# A nanobody against a DeoR/GlpR regulator

The target was a DeoR/GlpR transcriptional regulator from Ruania.

Target sequence: MTARRRNRIVDLVQRDGSVSIEELGATFGVSTVTIYRDLADLESLGMIVRQRGVVTAAGSNLQEAPARFRLGQNEPAKRAIARHAAAMVPRGSAVMLDDSTTGVLTARELREQTPLTVVTNSLLVAEEVRASAGMRLVLTGGEYEAWAEALLGPIAAGTVASLAADVCLVSVSGITDGVTYHPYAEVAAVKKAMMRASARSVALIDHTKFRRRALHEVAPLTAFDTVVTDSGTSPEVLERLREGGVSVEVAPDVG

Starting nanobody, numbered sequentially rather than by an antibody scheme: DVQLQESGGGLVQAGGSLRLSCAASGSISSAIFMGWWRQAPGKEREFVARINRAGRTKLADSVKGRFTISIDSAENTLALQMNRLKPEDTAVYYCFAWEDGTYWGQGTQVTVSS

Predicted structure:
Amino acid sequence: MTARRRNRIVDLVQRDGSVSIEELGATFGVSTVTIYRDLADLESLGMIVRQRGVVTAAGSNLQEAPARFRLGQNEPAKRAIARHAAAMVPRGSAVMLDDSTTGVLTARELREQTPLTVVTNSLLVAEEVRASAGMRLVLTGGEYEAWAEALLGPIAAGTVASLAADVCLVSVSGITDGVTYHPYAEVAAVKKAMMRASARSVALIDHTKFRRRALHEVAPLTAFDTVVTDSGTSPEVLERLREGGVSVEVAPDVG
Amino acid sequence: DVQLQESGGGLVQAGGSLRLSCAASGSISSAIFMGWWRQAPGKEREFVARINRAGRTKLADSVKGRFTISIDSAENTLALQMNRLKPEDTAVYYCFAWEDGTYWGQGTQVTVSS
Repeated sequence: MTARRRNRIVDLVQRDGSVSIEELGATFGVSTVTIYRDLADLESLGMIVRQRGVVTAAGSNLQEAPARFRLGQNEPAKRAIARHAAAMVPRGSAVMLDDSTTGVLTARELREQTPLTVVTNSLLVAEEVRASAGMRLVLTGGEYEAWAEALLGPIAAGTVASLAADVCLVSVSGITDGVTYHPYAEVAAVKKAMMRASARSVALIDHTKFRRRALHEVAPLTAFDTVVTDSGTSPEVLERLREGGVSVEVAPDVG
Repeated sequence: DVQLQESGGGLVQAGGSLRLSCAASGSISSAIFMGWWRQAPGKEREFVARINRAGRTKLADSVKGRFTISIDSAENTLALQMNRLKPEDTAVYYCFAWEDGTYWGQGTQVTVSS
């Protein structure tokens, strides 16, 4: 209940750049006290900053929100990306999916591409795969991180390194100067391992990631065979990427 | 660590050809991708071509149809075949590779005279 409103607050702030607390209260039909509680939670997650009654998106991605919260963010963009990316995976393939929330939606869409073998370090992706006929699950193992609902560390990366997949579908948290980043080194390490273990690599990047920063490098965008983004990515960004040698596909909106 | 050394640059007349090579000191098979960038005097470094481990390639529009990128795994080298060269292709050409970070060569000068 409150999680849905908090997701909508973040979406609104990201869309508009800044929003007053009074406007938030009016928009969602709740008291100022309720809005302050939501904003305190969002601020503790590193999603927003507030100053003098105004709410803006956080400028630094040194933290990452819990996976279940992120699953509700930018959902139309993620669904579009997921549907487009899933269609790129041939039947009979071995595909790697990382601990991304766009990856969870992609696993749902992959039900149309069976039979498949899915390798993942994400418990959320694993739940989608195990529930589906026609998909075999390889769960990497590793050290469990509750905020990500994923398996990380040397065991997870090492398991990925021992495998050979046809394609990996990988998300990232931020992009600076054509390079992709994640807040946490062990998350970046598994993503790199998946790219190294796969014949093809596809980046799943919604439009909000082009404005975000993070600490640990994953890969240059040119290291991916394809970047799939949503229609919210500006024509200026798309042109710059293509001029830099990035193969970018824009996923059609979904209804 | 990977150390990269370019060779094959030089002076050539417009319409001519050159083949650049990039020798790697480490295992080329550990790189996720390799490629070429170039930098003309007073300009920013620009993308030329890349190839991944599976052999998939991408070339800049300005060189598509004229340049070909390839890897020789047995020789542990990356090559750039440049045909129908134009004066605007004049630049220092840098080999690069990406593994857990980006590695650059020292560069080789290509000069195309009109």

Every structure here was predicted, and every verdict on binding was computed from those structures rather than measured.

## The CDR loops against the target's helices

The first mutant, R53L in CDR2, was predicted to bind worse than the starting design. R53 had lain against the target's R196 and hydrogen-bonded to its backbone. Leucine's side chain cannot make that bond, but the mutant could not be placed reliably, so its contacts remained unknown.

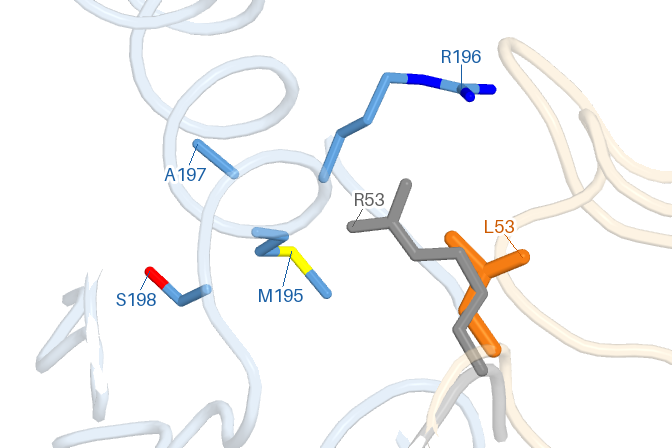
R53L near target M195, R196 and S198, with the old side chain gray, the new one orange and target residues blue. Here and below, any dashes link polar atoms that lie close in one sampled model; only those that persist from model to model count as bonds in the text.

With F33V in CDR1, predicted binding was far stronger. Both side chains touched the target's A223, so the explanation may lie nearby. The binder's R53 and R56 gained hydrogen bonds to the target backbone at M195 and A199, while R50 traded target T222 for S247. Perhaps the smaller residue let the loops settle closer. This mutant became the incumbent, the design to beat.

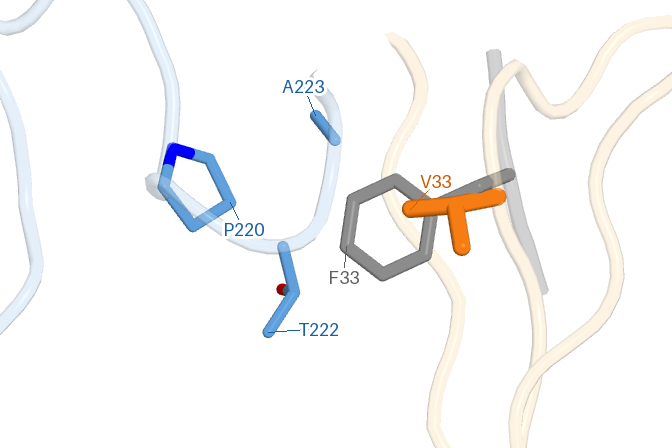
F33V beside target P220, T222 and A223.

W98F in CDR3 left computed binding about level. Tryptophan had hydrogen-bonded to the target's E217 and touched K192, A219, P220 and A223; phenylalanine kept only A219 and P220. Those nonpolar contacts may have been the ones that mattered, though new bonds elsewhere could have compensated. The incumbent stayed.

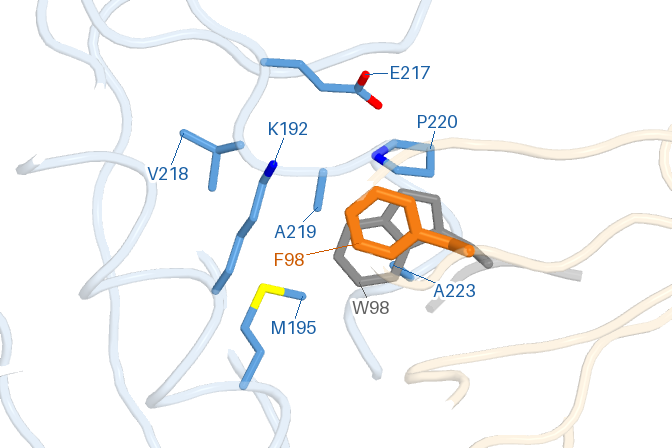
W98F among target K192, E217, A219, P220 and A223.

Computed binding went down with D100L, also in CDR3. The aspartate had formed salt bridges with the target's K192 and R196, whereas leucine merely rested against K192. The binder's R53 lost contacts too. This positive patch seemed to want an opposite charge.

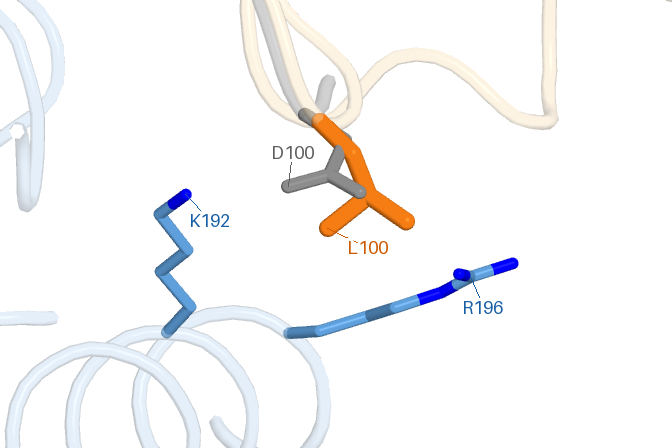
D100L facing target K192 and R196.

The R53S mutant was predicted to bind worse. Arginine had reached the target backbone at M195 and R196, but serine made no lasting contact. Although it can donate a hydrogen bond, it was probably too short to do so here.

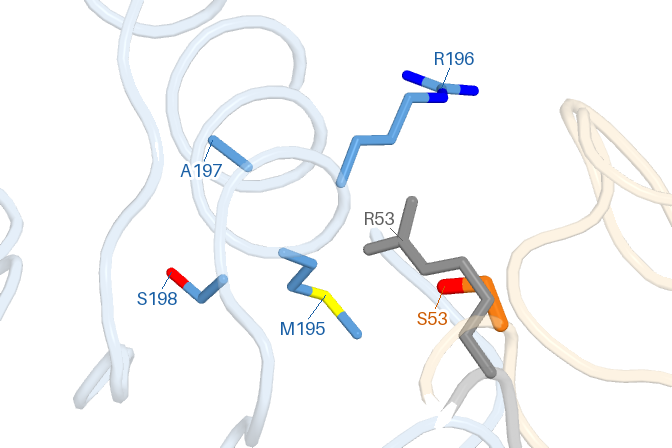
R53S near target M195 and R196.

## CDR2 and CDR3 along the target's loops and charged patch

Predicted binding was weaker for R50G in CDR2. The arginine's hydrogen bond to the target's S247 disappeared, and glycine, with no side chain, offered nothing in its place. The binder's R53 also loosened its hold, suggesting that R50 helped position the loop.

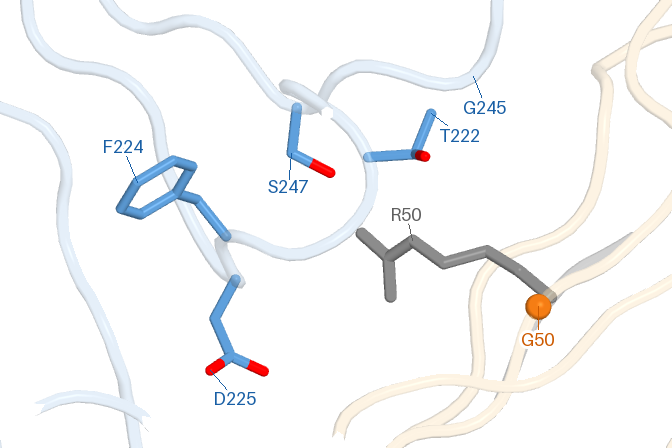
R50G near target T222, F224, G245 and S247.

D100Q sent computed binding down. Glutamine only grazed the target's K192, and the salt bridges to K192 and R196 were gone. Since a polar amide and a nonpolar leucine both fell short, the negative charge was probably what counted.

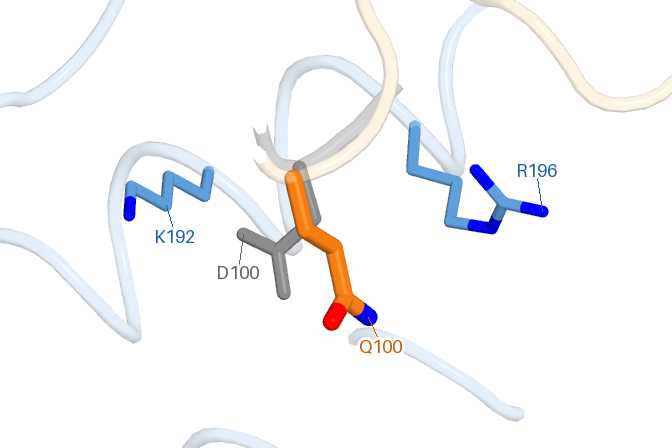
D100Q facing target K192 and R196.

K58F, in CDR2, was predicted to bind better. Lysine had touched only the target's G245, while the ring spread over G245, V246 and S247, a stretch with little bulk that plausibly suits a flat side chain. The binder's R50 exchanged its bond to S247 for backbone bonds at target T222 and F224. The new incumbent carried F33V+K58F.

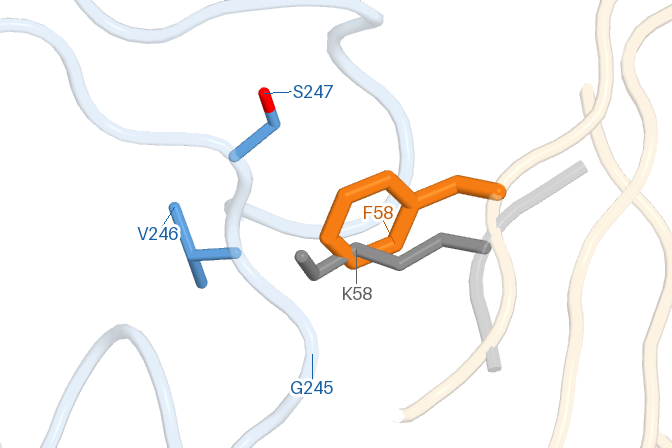
K58F over target G245, V246 and S247.

For I32D+F58Y, predicted binding was far weaker. In CDR1, a nonpolar contact with the target's R196 became a salt bridge, while tyrosine at 58 lost target V246. The binder's R50 and N52 each gave up a backbone bond as well. Stripping water from an aspartate may have cost more than the bridge returned, but the two swaps could not be separated.

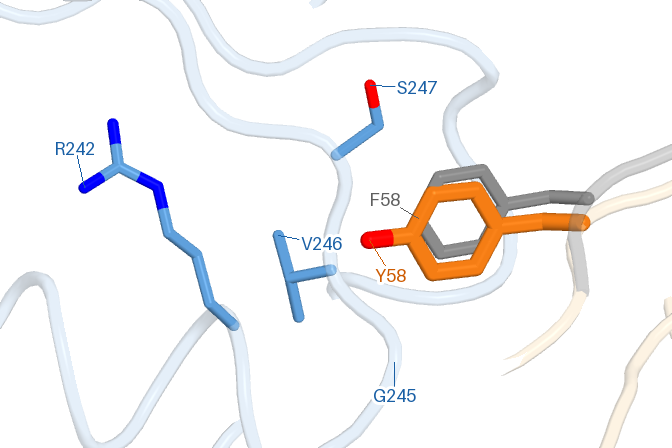
F58Y, from I32D+F58Y, near target G245, V246 and S247.

R53Y+F58Y was predicted to bind worse. Y53 bonded to the target backbone at S198 instead of R196, which removed a close approach of two positive charges. Y58 kept the same neighbors as phenylalanine. Losing the R196 bond was a plausible cause, yet the hydroxyl added at 58 could also have contributed.

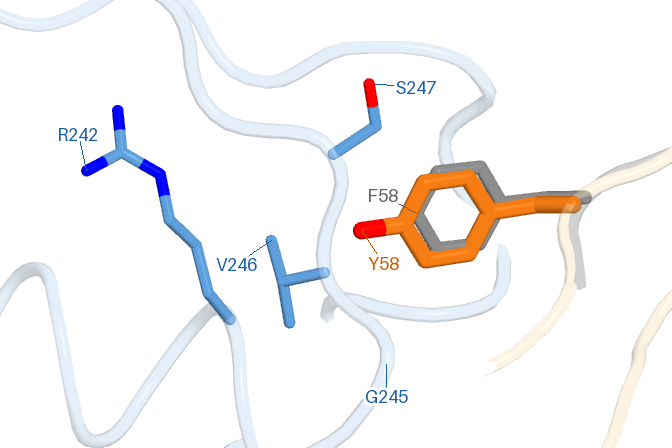
F58Y, from R53Y+F58Y, near target G245, V246 and S247.

With R50A, computed binding went down sharply. In this incumbent, R50 had hydrogen-bonded to the target backbone at T222, F224 and G245. The mutant had no trustworthy pose to inspect, but alanine, like glycine, lacks the reach and the donor groups for that job.

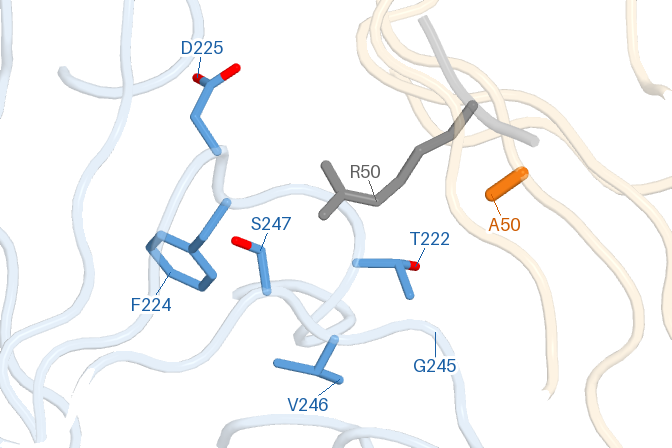
R50A near target T222, F224 and G245.

## The P220 strand and the surfaces around it

Predicted binding was stronger for W98F+T102S. As before, phenylalanine dropped the hydrogen bond to the target's E217 and stayed on A219 and P220. S102 brushed E217 and P220, where threonine had made no steady contact, and the binder's D100 exchanged its salt bridge with target K192 for a backbone bond. W98F alone had been neutral, but in an earlier incumbent, so neither swap could take sole credit. Both were carried forward.

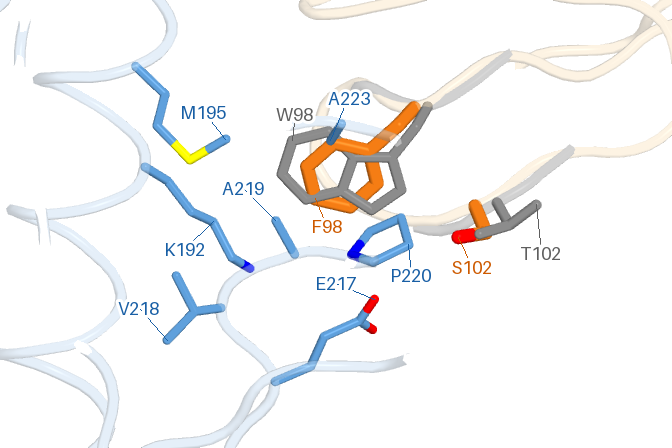
W98F+T102S near target E217, A219 and P220.

R53K made little difference to predicted binding, and the incumbent kept its arginine. Lysine preserved both the contact with the target's R196 and the bond to its backbone. Set beside leucine, serine and tyrosine, this suggested that the position needed a long, flexible hydrogen-bond donor.

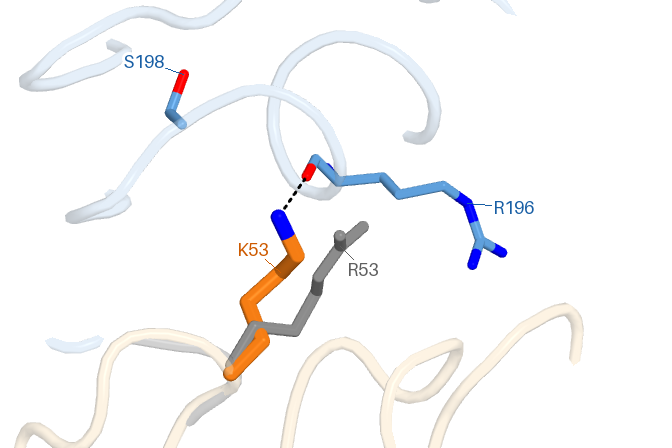
R53K beside target R196 and S198.

Computed binding went down for F98I. Isoleucine kept the target's P220 but exchanged A219 for A223, and the binder's I32 lost target M195. Aromatic rings often stack well on proline, which may explain why tryptophan and phenylalanine both served better than a branched chain.

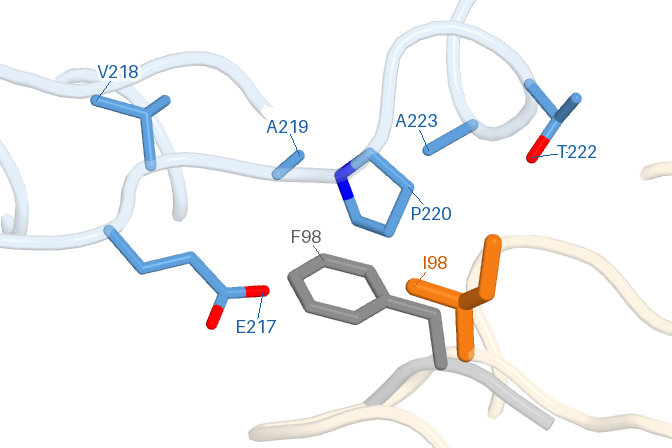
F98I near target A219, P220 and A223.

The I32L+A54G mutant was predicted to bind better. Leucine touched the target's M195 and R196 just as isoleucine had, and G54 drew back to a faint contact with A199. The binder's N52 moved its hydrogen bonds from target A199 and D225 to the backbone of T222 and A223, while V33 reached T222. The loops may have found a closer fit, though neither swap was tested alone. The pair entered the incumbent.

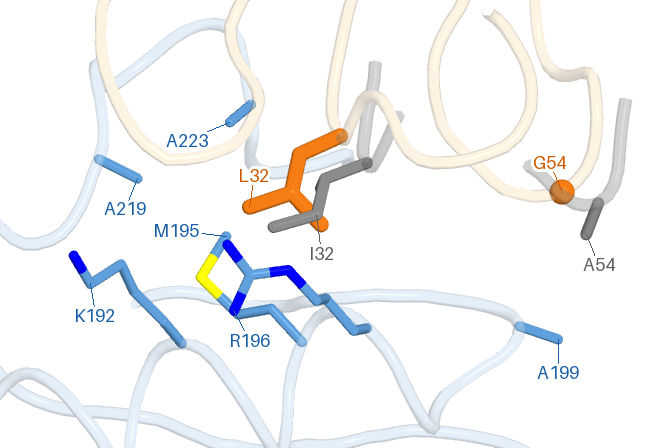
I32L+A54G near target M195, R196 and A199.

With F58M, predicted binding was weaker. Phenylalanine had by then been lying against the target's D225 and S247; methionine covered G245, V246 and S247 instead. The binder's R50 and N52 both lost backbone bonds, so the rigid ring may have been supporting its neighbors. The incumbent kept F58.

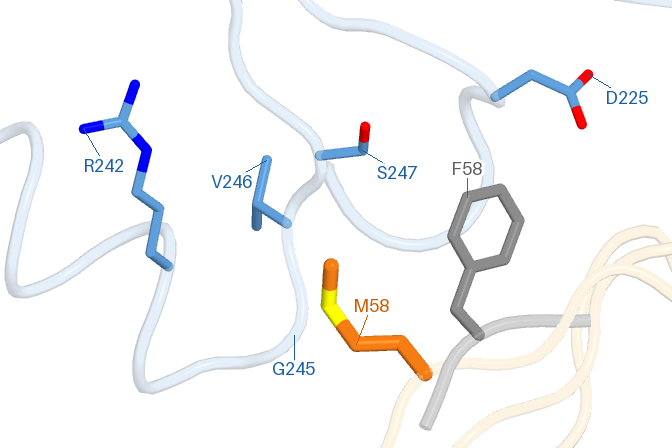
F58M near target D225, G245, V246 and S247.

## The interface as a whole

The best design overall was I32L+F33V+A54G+K58F+W98F+T102S. It was predicted to bind far better than the start, with a confidently modelled interface.

Its sequence: DVQLQESGGGLVQAGGSLRLSCAASGSISSALVMGWWRQAPGKEREFVARINRGGRTFLADSVKGRFTISIDSAENTLALQMNRLKPEDTAVYYCFAFEDGSYWGQGTQVTVSS

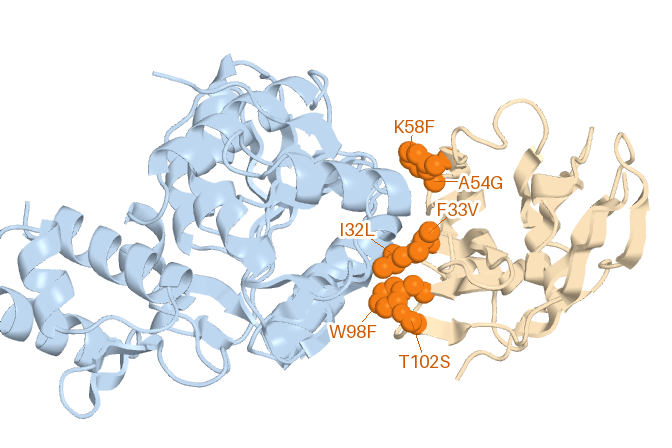
The final complex, with the target pale blue, the binder pale orange and side chains that differ from the start as orange spheres.

The predictions favored a binder that reached the target's backbone with hydrogen-bond donors. R50 served target T222, F224 and G245, with N52 bonding alongside it, while arginine or lysine at 53 served target R196. At binder position 100 they preferred aspartate near the target's K192 and R196, although its salt bridges were not among the final design's main contacts.

Around those polar contacts, they favored nonpolar side chains of particular shapes: valine at 33 against target T222 and A223, an aliphatic residue at 32 against M195 and R196, phenylalanine at 58 beside S247, and an aromatic ring at 98 over A219 and P220. L32, G54 and S102 were supported only as members of pairs.

The changes to avoid, on these predictions, were truncating R50, putting a short or nonpolar residue at 53, neutralizing D100, and replacing the rings at 58 or 98 with nonaromatic chains. Aspartate at 32 and tyrosine at 53 or 58 also looked unpromising, though each was tried only alongside another swap.